A minibinder for a wheat pectinesterase inhibitor domain

A tyrosine stands out on one helical face of the pectinesterase inhibitor domain-containing protein of Triticum aestivum, an aromatic ring among aliphatic, small polar and charged side chains. This face is the target of a three-helix minibinder of 68 residues. Nothing here has been assayed: all structures and effects on binding are a model's predictions.

Target sequence: MQQGHINLSPSHKEETTAYAILVLSAAVESTRTTSHTLTYQLQKNASISVQERAFYGACLTDYVAALNSLYHTLVVMLPNCFFQGINDDYLSALASVNSCRDRFIGPAMYMSPVYPLVLADRNKALLAYSLGKLLL

Starting binder: MISLEELSKKIDAPAEEFAEKEAEEGEKEEKSPKEKAEEIVKLFEELRKEIQGDESPLEVLKKYRENS

Predicted starting complex, target first:
């Protein structure tokens, strides 16, 4: 299947696919770990405010959506060479992680242990997306 | 072979650097597909520096497929 190729040699395409899978795997792992951190904060941290509890819950919803999109790419789309749909999966995941990021305003940007994790997750998802575009 | 957790941590800095470059250039004209491919190739070089051992991406992918 040759549709959507960026002009890479066959050996570079195999290597690019391997990197895309590796980086996407790392993004899935990072996203999953942050979702567990969000769950921990909601279940065990009695000190978070009502407002923090509300946006951590909304962030967890965002993260479930992001994880579903990234995981679908990792286990369905890339192994079967279904490259045409992966941009939508990546962009959906980025939108979901960015939605969570945007809930952090003011002091939360500086004091929440979750905020830097969300930023790192967004960066990895962006990198995975950019590698995936090379496969189109 | 490093674990996915270790790989994720090693990717943090390269991913941050890539995102910063994209933000700066996203405020300008969009790059051609060729220019974007060249940036991604440079990123592959950085990822190799962050992946320890003698394993190529292809060798790591083989092991991943054997364990799935």
């Amino acid at each position: 299947m040759q549709q959507g190729h960026i002009n890479l040699s066959p050996s570079h395409k195999e290597e690019t696919t391997a990197y895309a899978i590796l980086v996407l795997s790392a993004a899935v792992e990072s996203t999953r770990t942050t979702s567990h951190t969000l769950t921990y904060q909601l279940q065990k941290n009695a000190s978070i405010s009502v407002q923090e509890r509300a946006f951590y819950g909304a962030c967890l919803t965002d993260y479930v959506a992001a994880l579903n999109s990234l995981y679908h790419t990792l286990v369905v789309m890339l192994p079967n060479c279904f490259f045409q749909g992966i941009n939508d999966d990546y962009l959906s995941a980025l939108a979901s992680v960015n939605s969570c990021r945007d809930r952090f305003i003011g002091p939360a940007m500086y004091m929440s242990p979750v905020y830097p994790l969300v930023l790192a997750d967004r960066n990895k998802a962006l990198l995975a997306y950019s590698l995936g575009k090379l496969l189109l | 072979m490093i674990s996915l957790e270790e790989l994720s941590k090693k990717i943090d800095a390269p991913a941050e650097e890539f995102a910063e470059k994209e933000a700066e250039e996203g405020e300008k004209e969009e790059k051609s597909p060729k220019e974007k491919a060249e940036e991604i190739v440079k990123l592959f070089e950085e990822l190799r520096k962050e992946i320890q051992g003698d394993e190529s991406p292809l060798e790591v992918l083989k092991k991943y497929r054997e364990n799935s």

At the outset, the binder's first helix lays Leu4, Leu7, Ile11 and Phe18 across two target helices, and its Asp12 forms a salt bridge with target Lys124. The second helix reaches target Tyr19 and Leu131, while the third covers target Ala18, Ile21 and Leu22. Each step makes replacements in the parent sequence, the best binder up to that point.

In a word, the prediction for E16K is neutral. Binder residue 16 only grazes target Asn123, whether as glutamate or lysine, which may be why reversing its charge matters little. The parent sequence stays.

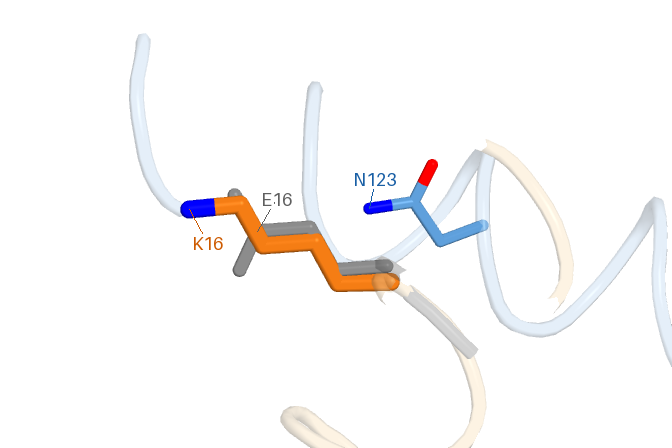
E16K beside target Asn123, with the old side chain gray, the new one orange and target residues blue. Each close-up shows one of several predicted models, with close polar atoms joined by dashes; some don't hold up in repeat predictions, and the text doesn't count them.

Modelling of A15H+L43V places it far below the parent sequence. Binder Ala15 normally nestles against target Asn123, Lys124 and Leu127, and binder Leu43 also meets that leucine. The variant cannot be placed reliably, so crowding by histidine and lost reach with valine are only possible explanations.

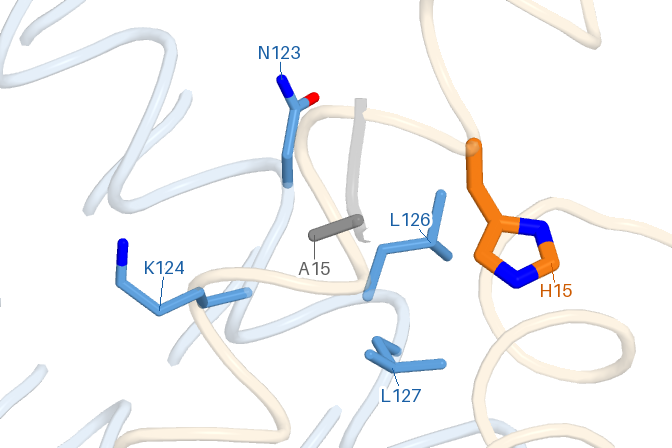
A15H, laid onto the parent's pose, with target Asn123, Lys124, Leu126 and Leu127.

In terms of predicted binding, A19T+P57W makes the binder far inferior to the parent sequence. In the parent, Ala19 rests on target Asn123, and Pro57 fits against target Glu15, Ala18 and Tyr19. No dependable complex emerges for the variant. Tryptophan may be too bulky for the start of the third helix, though threonine could share the blame.

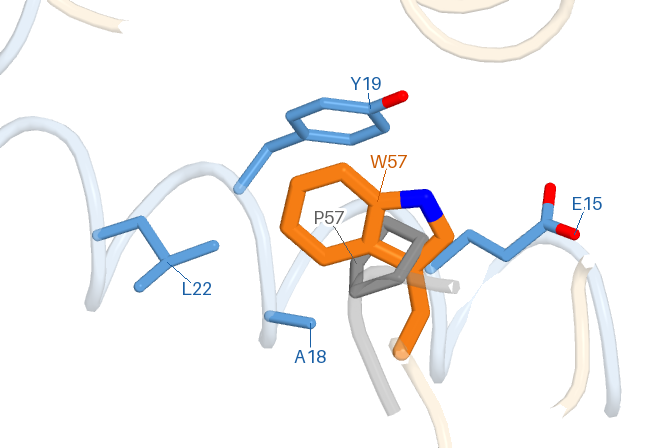
P57W with target Glu15, Ala18, Tyr19 and Leu22.

The E25I+F44N variant is predicted to bind far better, and it becomes the parent sequence. Binder Phe44, which lies against target Tyr19 and Leu131, gives way to an asparagine that keeps the leucine contact and hydrogen-bonds to target Ser130. Binder Ile51 now reaches the tyrosine, while a few packing contacts elsewhere lapse. Binder residue 25 has no lasting contact in either form, making asparagine the likelier contributor, although this step cannot separate the two.

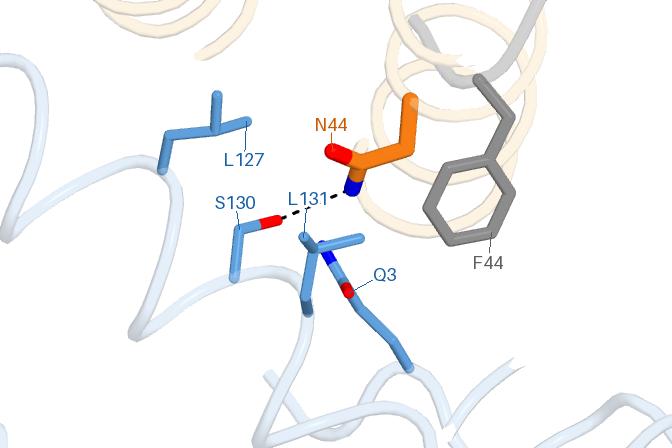
F44N, with the old binder laid onto the new pose, near target Leu127, Ser130 and Leu131.

Put briefly, the forecast for D12K+K49E is much worse. Binder Lys49 has no regular partner on the target, whereas Asp12 pairs with target Lys124. A lysine there would put two positive charges together, a plausible cause, but the variant's position is too uncertain to confirm it.

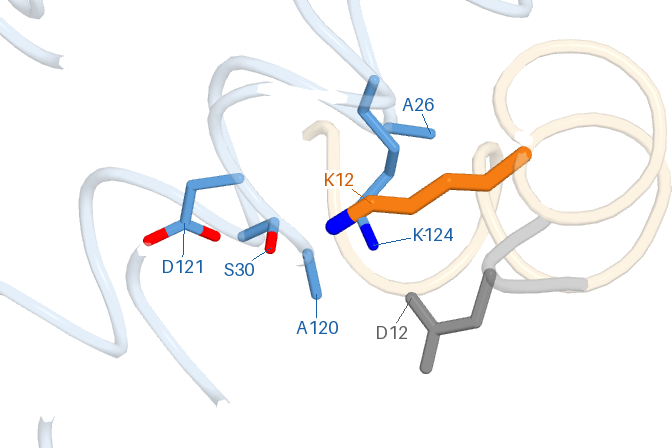
D12K, laid onto the parent's pose, near target Ala120, Asp121 and Lys124.

Computation puts P33Y+L61Y below the parent sequence. Binder residue 33 makes no steady contact before or after. Binder Leu61 spans target Ala18 and Ile21, but tyrosine retains only the isoleucine, suggesting that a flat ring suits this aliphatic patch less well.

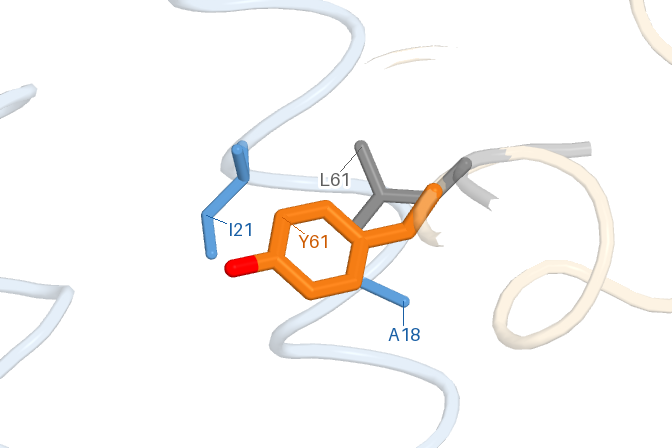
L61Y with target Ala18 and Ile21.

For binding the target, Y64I+E66K is expected to be superior to the parent sequence, and both replacements are carried forward. Binder Ile64 brushes target Leu22, where Tyr64 has no persistent contact, and binder residue 66 remains outside the interface. Binder Leu58 also loses target Glu14. These small changes do not clearly explain the gain.

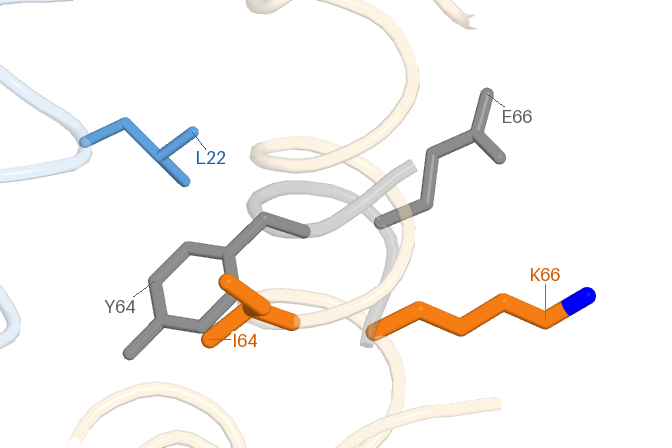
Y64I+E66K with target Leu22.

For S8K+K21E, the modelled binding is far worse. Binder Ser8 sits against target Ala26 and hydrogen-bonds to its backbone, while binder Lys21 has no steady contact. The variant yields no trustworthy arrangement, but a long lysine would probably struggle to reproduce serine's close fit.

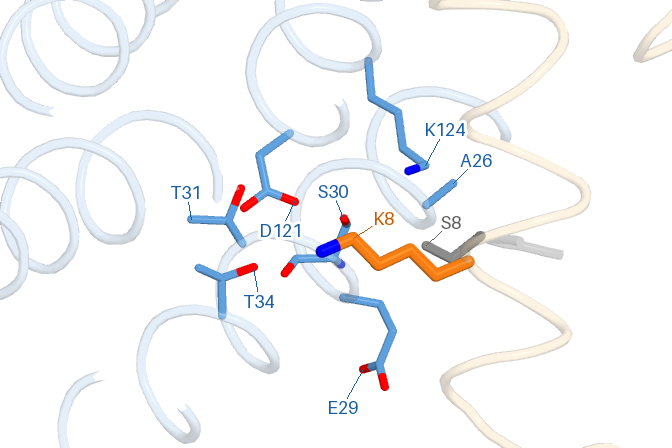
S8K, laid onto the parent's pose, near target Ala26, Glu29, Ser30 and Lys124.

The short verdict on L4A+I64R, as predicted, is much worse. Binder Leu4 covers target Ser25 and Glu29, whereas alanine reaches only the glutamate. Binder Arg64 gives up the light contact with target Leu22. Lost nonpolar coverage is a likely cost, despite new contacts between binder Leu58 and target Glu14 and Glu15.

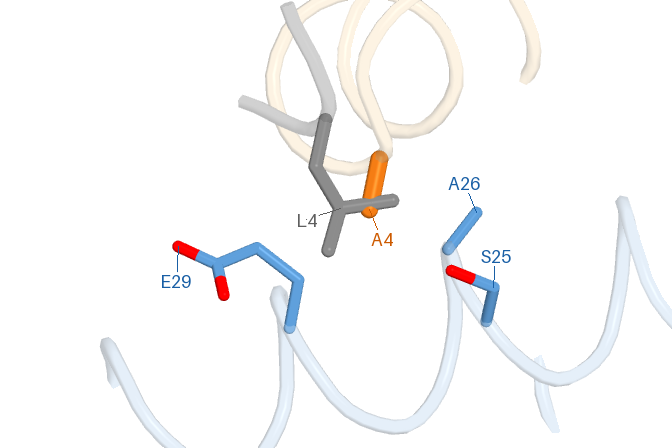
L4A with target Ser25, Ala26 and Glu29.

Modelling places L4M+L61I about level with the parent sequence, which is retained. Binder Met4 still covers target Ser25 and Glu29. Binder Ile61 holds target Ala18 and Ile21 but releases Leu22, which gains a contact from binder Ile11. Both positions seem to accept another nonpolar side chain of similar size.

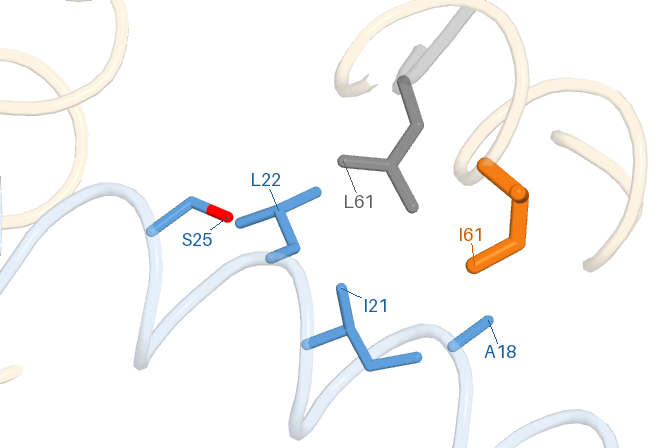
L61I with target Ala18, Ile21, Leu22 and Ser25.

In computed binding, E22V+L61A leaves the binder far inferior to the parent sequence. The parent's Leu61 now lies against target Ala18, Ile21 and Leu22, and alanine merely skims the first two. Binder Val22 also forfeits a faint contact with target Leu126. The emptied hydrophobic patch looks like the larger loss, though the two replacements are not tested apart.

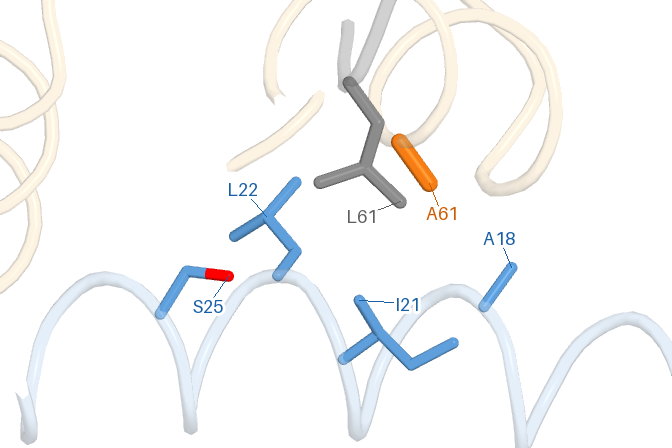
L61A with target Ala18, Ile21, Leu22 and Ser25.

The I51A+L61F variant is expected to bind worse. Shortening binder Ile51 removes its contact with target Tyr19. Binder Phe61 meets target Ile21 and Leu22 but, like tyrosine before it, misses Ala18. Either loss could account for the decline.

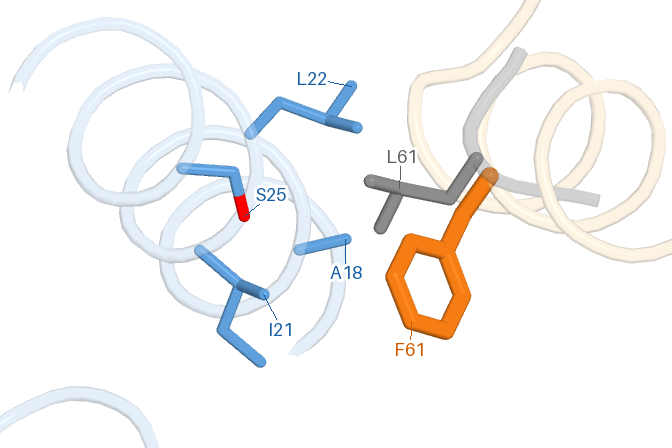
L61F with target Ala18, Ile21, Leu22 and Ser25.

Summed up in a word, the prediction for N44F is worse. The restored phenylalanine touches target Leu127, Ser130, Leu131 and Leu134, a broader footprint than asparagine's, but cannot hydrogen-bond to the serine. This lone reversal shows that binder Asn44 contributes in its own right, and suggests that a polar match here is worth more than extra packing.

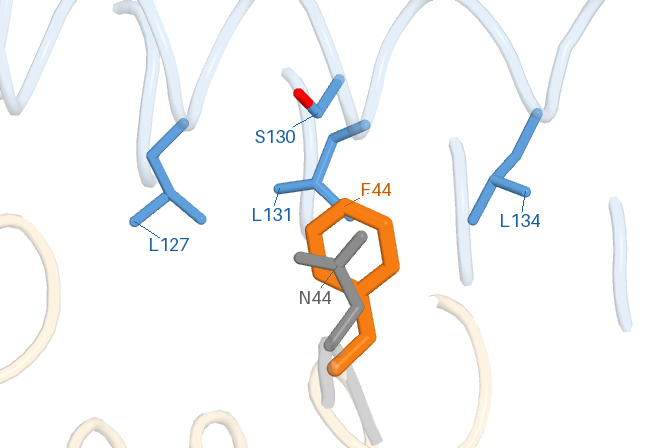
N44F with target Leu127, Ser130, Leu131 and Leu134.

Computation ranks S8Y+I64T far below the parent sequence. Binder Tyr8 spreads over target Leu22, Ser25, Ala26 and Glu29, but serine's hydrogen bond disappears, and binder Leu4 and Leu7 lose contacts on that same stretch. The ring appears to displace its neighbours. Binder Thr64 also falls short of target Leu22, so the cost may be shared.

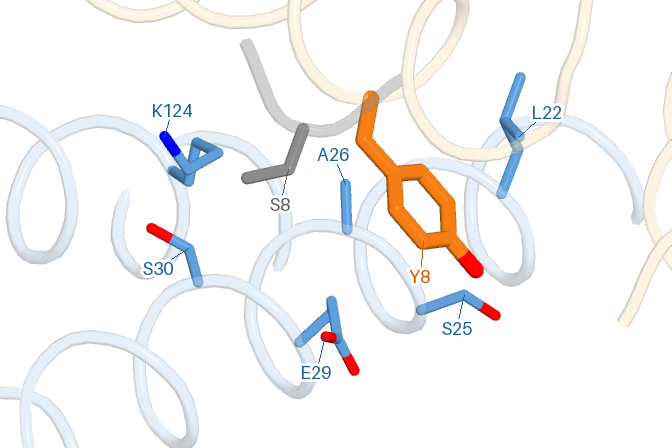
S8Y near target Leu22, Ser25, Ala26 and Glu29.

As a partner for the target, L4E+D12K is predicted to be far inferior to the parent sequence. Binder Leu4 ordinarily lies against target Glu29, and binder Asp12 pairs with target Lys124. Each replacement would bring like charges together, though repulsion remains an inference because no reliable bound structure results.

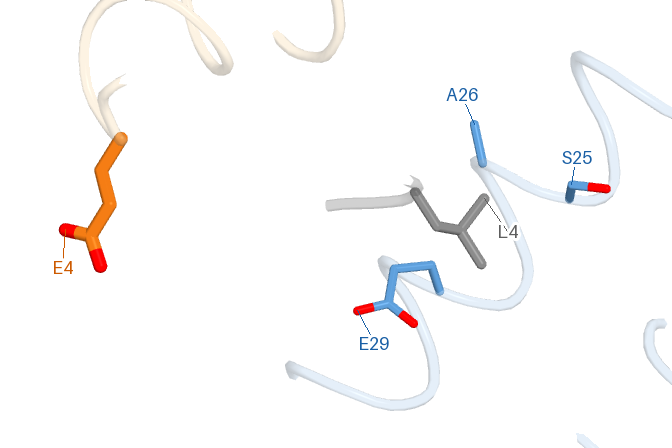
L4E, laid onto the parent's pose, with target Ser25, Ala26 and Glu29.

For the Q52F variant, computed binding is far better, and it becomes the parent sequence. Binder Gln52 hardly reaches target Tyr19, whereas phenylalanine settles against both Tyr19 and Leu22, probably burying more nonpolar surface. New hydrogen bonds link binder Ser8, Asn44 and Ser56 to target Lys124, Tyr19 and Glu15, respectively, while binder Leu7 leaves target Ala26 and binder Ile51 leaves the tyrosine. The gain belongs to this single replacement.

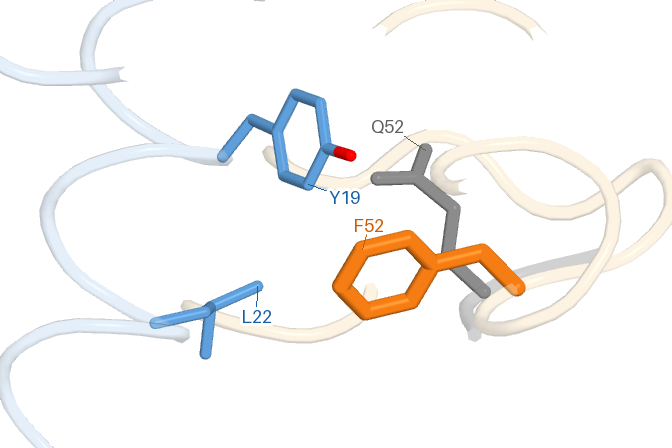
Q52F with target Tyr19 and Leu22.

One word covers the prediction for A15G: neutral. Binder Ala15 presses against target Asn123 and Lys124, while glycine only brushes the asparagine, and binder Ser8 gains contact with target Glu29. The methyl group seems dispensable, and the parent sequence stands.

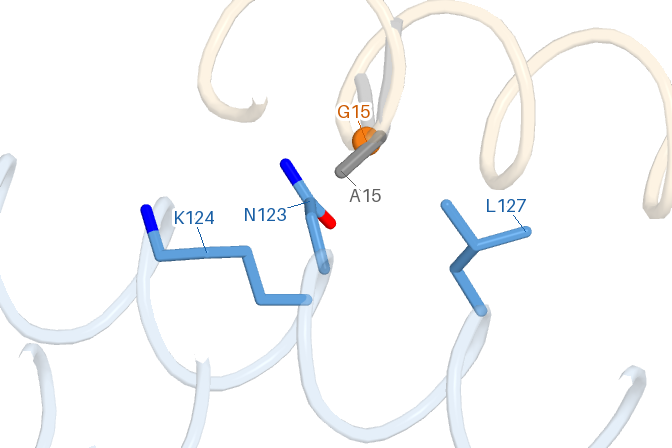
A15G with target Asn123, Lys124 and Leu127.

The best design overall carries E25I+F44N+Q52F+Y64I+E66K. Its interface is modelled with confidence, and it is predicted to bind far better than the starting binder.

Final binder: MISLEELSKKIDAPAEEFAEKEAEIGEKEEKSPKEKAEEIVKLNEELRKEIFGDESPLEVLKKIRKNS

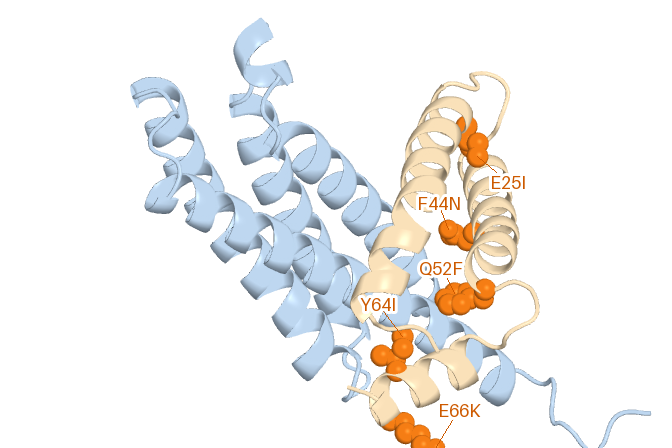
The final complex, with the target pale blue, the binder pale orange and side chains that differ from the start as orange spheres.

The predictions favor a binder with phenylalanine at position 52, against target Tyr19 and Leu22, and asparagine at position 44, within hydrogen-bonding reach of target Ser130. Single replacements support both choices. Paired replacements point less firmly to leucine or isoleucine at binder position 61, spanning target Ala18 and Ile21, and to leucine or methionine at position 4. They also support a small serine at binder position 8, aspartate at 12 opposite target Lys124, and perhaps isoleucine at 64. Binder Leu7, Ile11, Phe18, Arg48, Pro57, Leu58 and Val60 complete the modelled packing, although none is tested alone.

The same predictions argue against phenylalanine at binder position 44 and, more tentatively, against bulky residues at 8, 15 and 57, aromatic rings at 61, alanine at 4 or 61, and like charges facing target Glu29 or Lys124. Added bulk appears to help where it covers available nonpolar surface, and to hurt where it costs a hydrogen bond or crowds a neighbour.